User: A lysine on a helix of my target, an anti-anti-sigma factor from Nonomuraea, meets both an aspartate and the backbone of a nanobody's CDR3 loop.

The target is: MDPADLDIPPDDPDFDIQLDRHGNVVLLSLTGRLDTVACVILKQYVVKALVSRIPPLLIMDLTFLTAIDGCGCDLLSSASQHARAAGGRLIVIDGGVLPGHAAEDVELLPSMADALIELTRSRQ

The starting nanobody is: EVKLVESGGGLVQPGGSLRLSCAASGGISGTNVVGWYRQTPGKQRDLVADIFSDGTTNYGDSVKGRFTISRDNTKNTVYLQMNSLKPEDTAVYYCARVIDIGDPGGIGLETYWGQGTQVTVSS

This is the structural model for those sequences.
Amino acid sequence: MDPADLDIPPDDPDFDIQLDRHGNVVLLSLTGRLDTVACVILKQYVVKALVSRIPPLLIMDLTFLTAIDGCGCDLLSSASQHARAAGGRLIVIDGGVLPGHAAEDVELLPSMADALIELTRSRQ
Amino acid sequence: EVKLVESGGGLVQPGGSLRLSCAASGGISGTNVVGWYRQTPGKQRDLVADIFSDGTTNYGDSVKGRFTISRDNTKNTVYLQMNSLKPEDTAVYYCARVIDIGDPGGIGLETYWGQGTQVTVSS
Repeated sequence: MDPADLDIPPDDPDFDIQLDRHGNVVLLSLTGRLDTVACVILKQYVVKALVSRIPPLLIMDLTFLTAIDGCGCDLLSSASQHARAAGGRLIVIDGGVLPGHAAEDVELLPSMADALIELTRSRQ
Repeated sequence: EVKLVESGGGLVQPGGSLRLSCAASGGISGTNVVGWYRQTPGKQRDLVADIFSDGTTNYGDSVKGRFTISRDNTKNTVYLQMNSLKPEDTAVYYCARVIDIGDPGGIGLETYWGQGTQVTVSS
């Protein structure tokens, strides 16, 4: 346990998040099951990503996610709306787990490479 | 009602140091993030540094290693220590408090801004 994490987030052994950055773009790679407990954990990372840059540029890679519930779907939709309202974008890479209604609420691209190109295009 | 009061700005020579303070009336307990942003004329506000309720910090690339954000919950104050200041650090610096009022499956961010404090780095 890292002593620097005194406010320890809820633990979900079937869910993991890897956070990376590429320039001004924040990348969140999700693994496992995005259930209600995982949703609370993910929200903390999403809020950090949305407030750390202006405008917020975020990629969520769901390639290795095996399940998602209503909380996760709603969070993705809400995060997408918030990013757009702040002049930014959220792009999702769906590995096949998103139900159709959730997929309609977010911007999808097929790979991390495509998403990075899209989010850096407005710079020459 | 949450009010943010910045102080500590001013004129400093290159290589100098300043310490900005952001005092929050009504406390900062339960705040998801408090941060410092800066803005030059004609540009959007850029993140300088932020600190989350769990102690996690973030820094803009141009200030890493030179600036340090910290918080003192007993004084309800967040500090930005700025060392090795450069002319390109010249800007209005804003303190911001971001609170998330959403349910676990939703984002409901509300941002409260201070009035800003001028930092000028010039010989």

How should I read mutations in this binder?

Reply: Every structure and outcome here is computed from a prediction of the interface, not measured. Each candidate is made from and compared with the template, the best design so far. Numbering is sequential along each chain and follows no antibody scheme.

User: Take Asp100Ile with Pro104Ser, both in CDR3. Asp100 forms a salt bridge with that lysine, target Lys43, and Pro104 rests against target Val40. Does the binder become less sticky?

Reply: Yes, much less sticky in the prediction, so the template stays. No reliable pose emerges. Removing the lysine's charge partner is a plausible cause, but the two mutations cannot be separated.

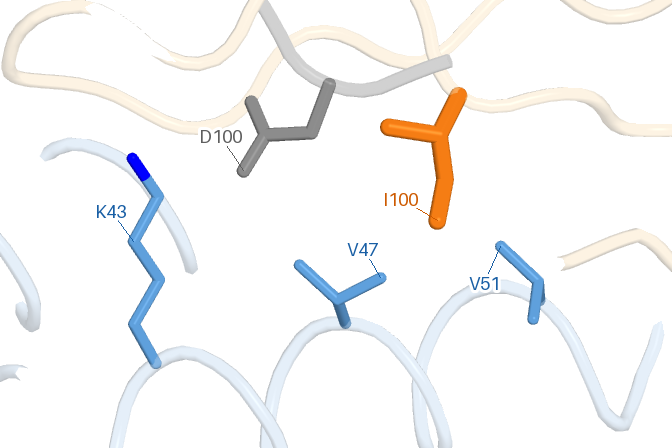
Asp100Ile near target Lys43, Val47 and Val51, with the old side chain gray, the new one orange and target residues blue. Each close-up shows one of several predicted models, with close polar atoms joined by dashes; some don't hold up in repeat predictions, and the text doesn't count them.

User: What about Asp54Gly with Ile107Ala? In CDR2, Asp54 pairs with target Lys48 and touches target Asp7. In CDR3, Ile107 nestles among target Leu50, Leu75, Ser78, Ala79 and His82. Is this a stronger or weaker candidate?

Reply: Far weaker, the prediction suggests, and it is dropped. Its placement is uncertain, but giving up both an acidic group and most of a hydrophobic side chain could explain the loss.

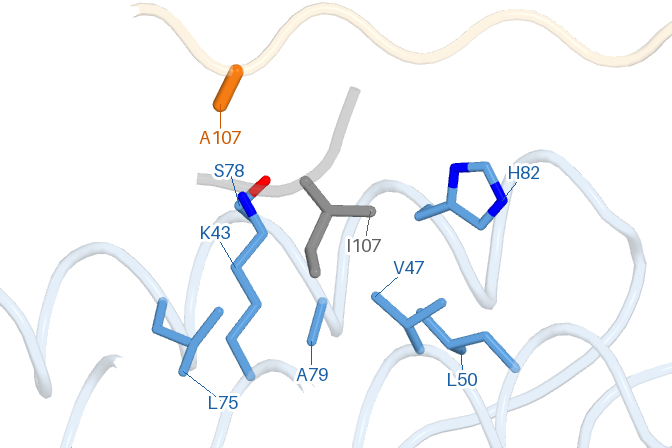
Ile107Ala, laid onto the template's pose, among target Leu50, Leu75, Ser78, Ala79 and His82.

User: Asp100Tyr and Pro104Asn replace the partners of target Lys43 and Val40. What is the expected effect?

Reply: They are expected to diminish binding greatly, and neither is kept. The complex cannot be modelled with confidence. Tyrosine, like isoleucine, offers the lysine no negative charge, and losing proline may also loosen the loop.

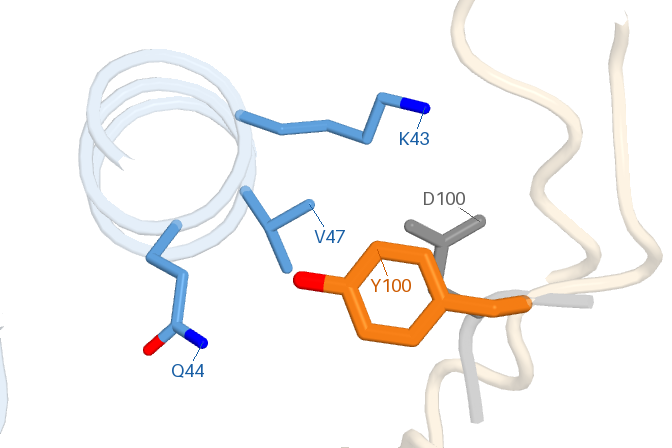
Asp100Tyr beside target Lys43, Gln44 and Val47.

User: Binder Gly102 and Gly105 make backbone hydrogen bonds to target Lys43 and Leu75, respectively, and Ile107 sits in a pocket between target helices. Do Gly102Ser, Gly105Trp and Ile107His impair binding?

Reply: Yes, predicted binding is severely impaired, so the template stands. There is no trustworthy pose to inspect. Replacing glycines may strain the loop, and polar histidine may suit the largely hydrophobic pocket poorly.

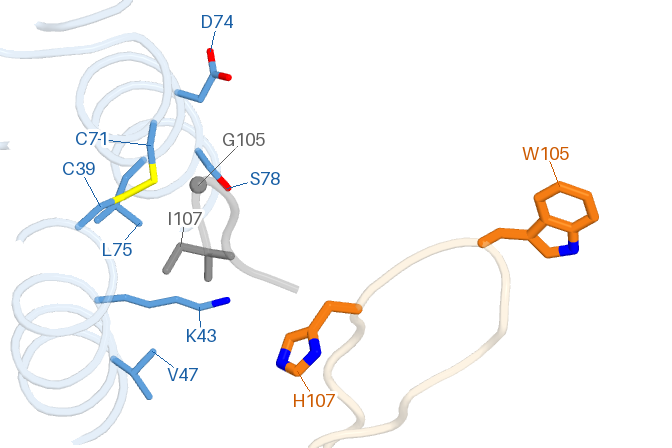
Ile107His and Gly105Trp, laid onto the template's pose, near target Cys39, Lys43, Cys71, Leu75 and Ser78.

User: Binder Ser53, in CDR2, only grazes target Asp7, while the backbone of Gly106, in CDR3, hydrogen-bonds to target Lys43. Does Ser53Asp with Gly106Phe cost us anything?

Reply: No, it gains predicted binding and becomes the template. Asp53 has no lasting target contact, Phe106 keeps the bond to Lys43, and Ile107 adds a backbone hydrogen bond to target His82. The loop may be better seated, though the contacts don't reveal which mutation helps.

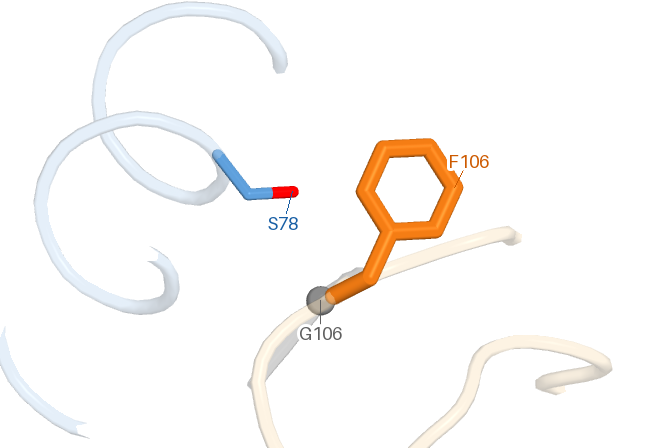
Gly106Phe beside target Ser78.

User: Binder Asn58, in CDR2, hydrogen-bonds to target Ser52, and Asp103, in CDR3, meets target Lys43 through its backbone. Does Asn58Glu with Asp103Tyr favour or disfavour binding?

Reply: It favours binding in the model, and both mutations carry forward. Glu58 forms a salt bridge with target Arg21 while leaning on Ser52. Tyr103 retains the backbone bond to Lys43, although binder Gly102 loses its own. The new charge pair may contribute to the gain.

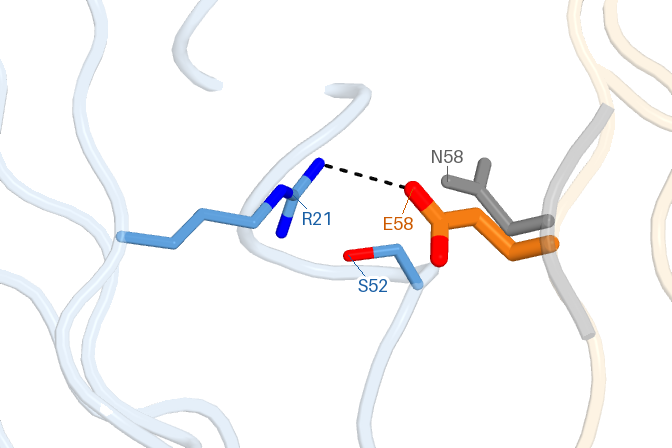
Asn58Glu with target Arg21 and Ser52.

User: Asp100Thr changes the salt-bridge partner of target Lys43, and Gly105Asp changes the glycine beside target Leu75. With both, is the binder less sticky?

Reply: Yes, it is predicted to be far less sticky, and the candidate is set aside. No dependable arrangement appears. An acid at binder position 105 apparently cannot make up for the one removed at 100, and may itself disturb the loop.

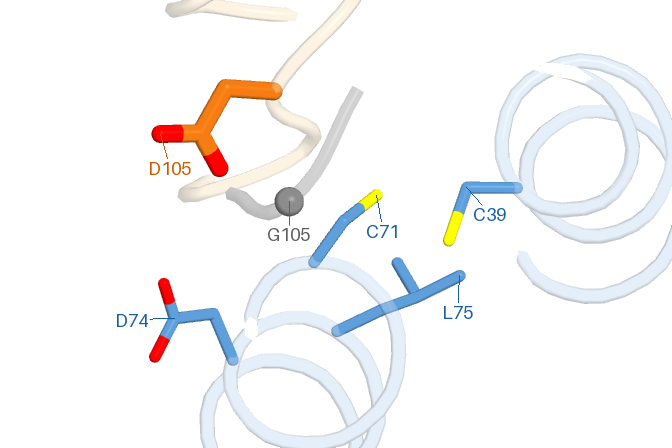
Gly105Asp near target Cys39, Cys71, Asp74 and Leu75.

User: Consider Glu58Asp, Ile107Gln and Leu109Tyr. Glu58 pairs with target Arg21, Ile107 fills the pocket, and Leu109, also in CDR3, lies against target Val47 and His82. Stronger or weaker?

Reply: Much weaker by prediction, leaving the template unchanged. The pose is too uncertain to read. Both CDR3 mutations bring polar groups to a mostly hydrophobic surface, which is probably unfavourable.

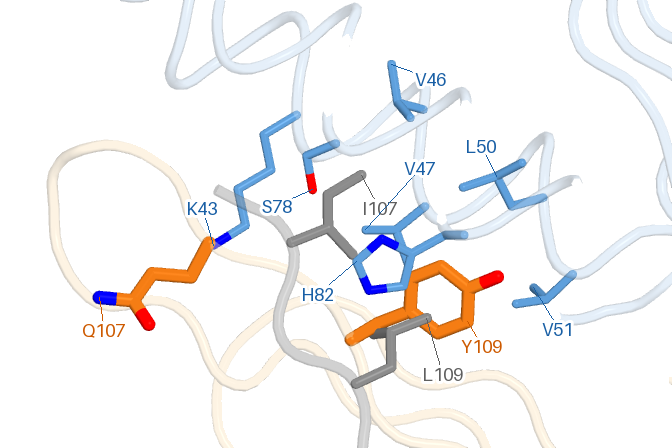
Ile107Gln and Leu109Tyr near target Val47, Leu50, Val51, Ser78 and His82.

User: What effect is expected from Pro104Gln with Ile107Thr, replacing the proline on target Val40 and the isoleucine in the pocket?

Reply: Binding is expected to fall sharply, so neither stays. The binder finds no convincing placement. Threonine is smaller and more polar than isoleucine and may underfill the pocket, though glutamine could share the blame.

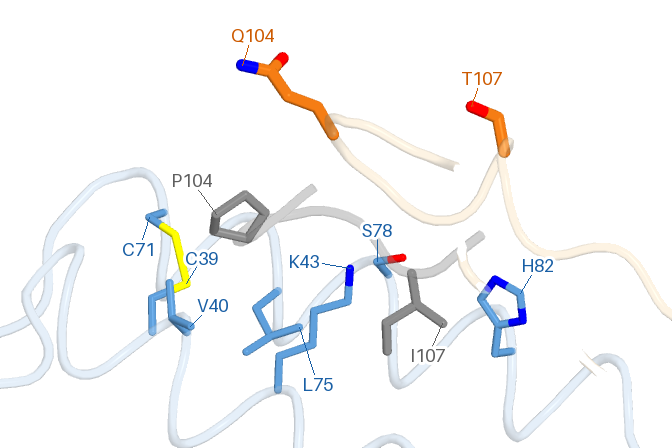
Ile107Thr and Pro104Gln, laid onto the template's pose, near target Val40, Lys43, Leu75 and His82.

User: Do Glu58Asp, Gly105Asp and Ile107Thr together impair binding? Glu58 touches target Arg21 and Ser52, Gly105 bonds to the backbone of target Leu75, and Ile107 occupies the pocket.

Reply: Yes, modelled binding is impaired, and the template holds. Asp58 keeps the salt bridge, but the binder shifts. Asp105 bonds through its backbone to target Lys43, while Phe106 trades its hydrogen bond for packing against target Lys43, Val46 and Val47. Pro104 leaves target Val40 and Thr107 makes no consistent contact, so the new packing seems not to repay the vacated pocket.

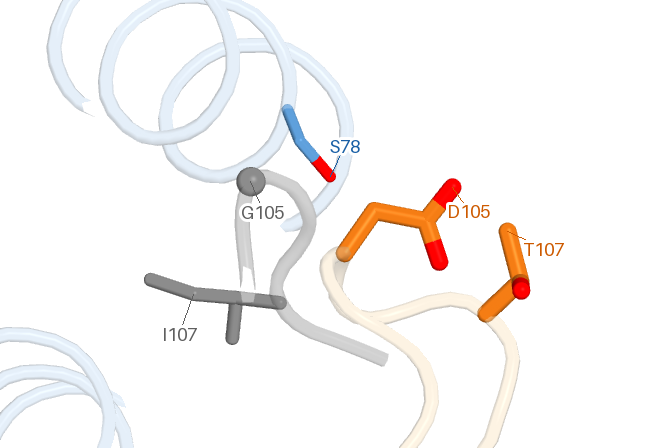
Ile107Thr and Gly105Asp near target Ser78, with the template laid onto the new pose.

User: Take Asn32Ile, Glu58Asn and Pro104Met. Asn32, in CDR1, has no regular target partner, Glu58 pairs with target Arg21, and Pro104 touches target Val40. Do they favour or disfavour binding?

Reply: They favour predicted binding, and all three enter the template. Ile32 lies against target Val47, Lys48 and Val51. Met104 reaches target Thr36 and Cys71, and its backbone bonds to Lys43. Asn58 rests on target Arg53, as does framework Leu47. Binder Asp53 now pairs with Lys48, and Gly102 regains its bond to Lys43 as Tyr103 loses its own. Added hydrophobic packing plausibly helps outweigh the lost Arg21 salt bridge, but no mutation can be credited alone.

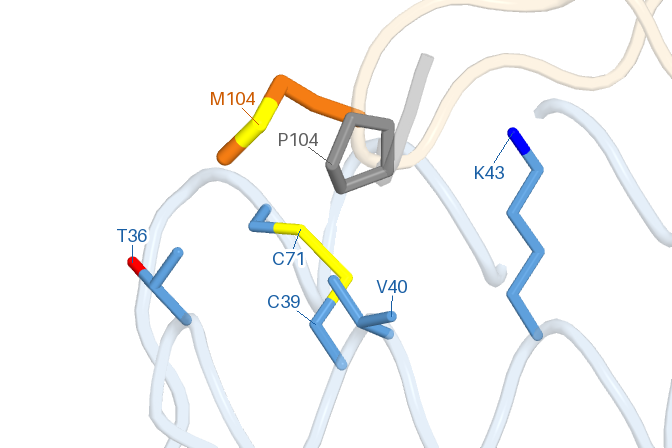
Pro104Met among target Thr36, Cys39, Val40, Lys43 and Cys71.

User: Do Asp53Leu, Met104Pro and Glu110Tyr make the binder less sticky? Asp53 pairs with target Lys48, Met104 touches target Thr36 and Cys71, and Glu110, in CDR3, has no persistent contact.

Reply: Yes, less sticky as modelled, so they are discarded. Neither Leu53 nor Tyr110 engages the target steadily. Pro104 returns to target Val40, and binder Ile32 slips off Lys48 and Val51. Losing a salt bridge along with that packing likely explains the decline.

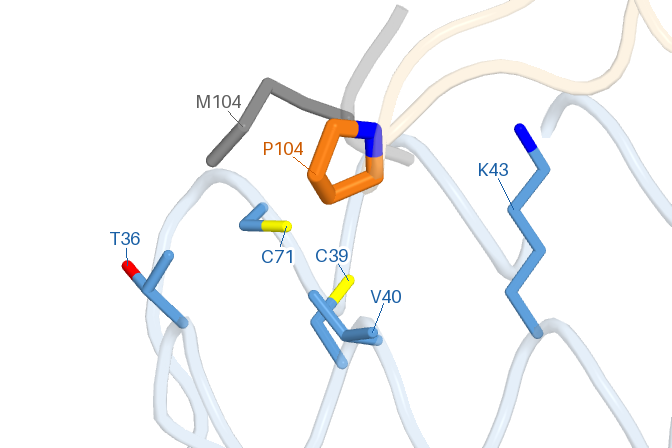
Met104Pro near target Thr36, Val40, Lys43 and Cys71.

User: Is a candidate with Asn58Ser, Tyr103Asp and Ile107Val stronger or weaker? Asn58 rests on target Arg53, Tyr103 brushes target Lys43, and Ile107 now touches target Val47 as well as its usual pocket.

Reply: Far weaker, according to the prediction, and it is not kept. Ser58 loses contact, while Asp103 gains a backbone bond to Lys43. Val107 holds target Ser78, Ala79 and His82 but misses Val47, Leu50 and Leu75, suggesting that isoleucine's extra carbon matters. Binder Asp53 also loses its salt bridge, so the cause may be shared.

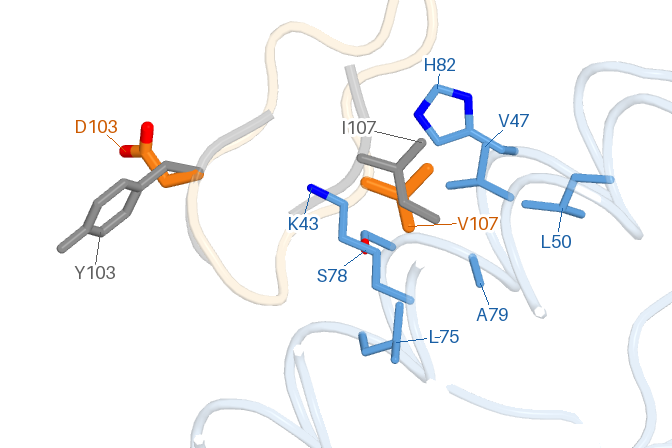
Ile107Val and Tyr103Asp with target Lys43, Val47, Leu50, Leu75 and His82.

User: Binder Gly102 bonds to target Lys43, and Met104 reaches target Thr36 and Cys71. What should I expect from Gly102Tyr with Met104Leu?

Reply: A large drop in binding is expected, so the template stays. Both backbones still bond to Lys43, but Leu104 misses Thr36 and Cys71, and binder Ile107 loses target Leu50. Branched leucine may lack methionine's reach, and tyrosine may reshape the loop.

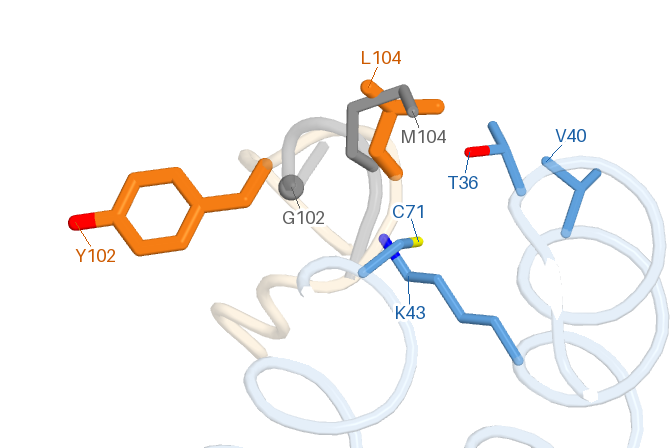
Met104Leu and Gly102Tyr near target Thr36, Val40, Lys43 and Cys71.

User: Binder Gly105 skims target Cys39, Cys71, Asp74, Leu75 and Ser78, while Leu109 covers target Val47, Val51 and His82. Do Gly105Tyr and Leu109Gln impair binding?

Reply: Yes, computed binding is impaired, and neither is retained. Tyr105 meets both cysteines. Gln109 still touches Val51 and His82, and hydrogen-bonds to His82 and the Val47 backbone. However, binder Met104 loses Cys71, and positions 107 and 109 both stop packing against Val47. The new contacts may not compensate for that hydrophobic cover.

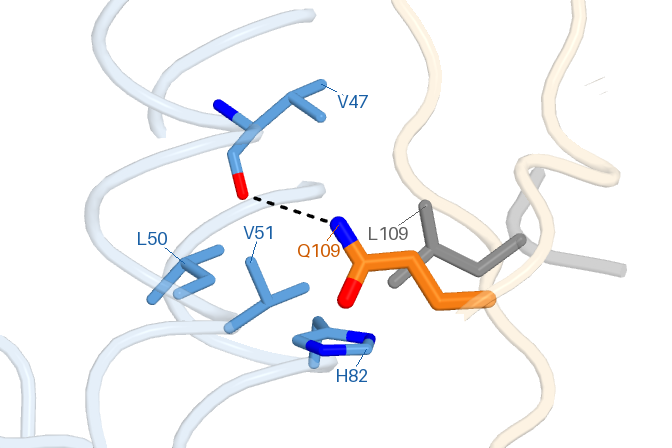
Leu109Gln beside target Val47, Leu50, Val51 and His82.

User: Which design is best overall?

Reply: The one carrying Asn32Ile, Ser53Asp, Asp103Tyr, Pro104Met and Gly106Phe, with position 58 back to asparagine. It is predicted to bind far better than the start, with moderate confidence in its interface.

Its sequence is: EVKLVESGGGLVQPGGSLRLSCAASGGISGTIVVGWYRQTPGKQRDLVADIFDDGTTNYGDSVKGRFTISRDNTKNTVYLQMNSLKPEDTAVYYCARVIDIGYMGFIGLETYWGQGTQVTVSS

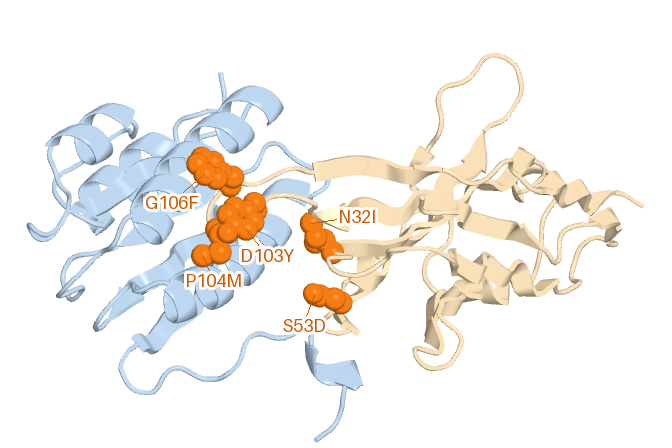
The whole final complex, with the target pale blue, the binder pale orange and side chains that differ from the start as orange spheres.

User: What does this target want from a binder?

Reply: The predictions favour hydrophobic packing on its helices and acidic partners for its lysines. Binder Ile107 fills the pocket around target Leu50, Leu75 and Ala79, and Met104 extends to target Thr36 and Cys71. Binder Ile32, Val33, Phe52 and Leu109 cover the patch around target Val47 and Val51. Asp100 and the CDR3 backbone hold target Lys43, while Asp53 and Asp54 pair with target Lys48.

They disfavour smaller or polar residues at binder position 107, polar ones at 109, losing those acids, and replacing Gly102 or Gly105. Because every candidate combines mutations, each of these preferences remains an inference.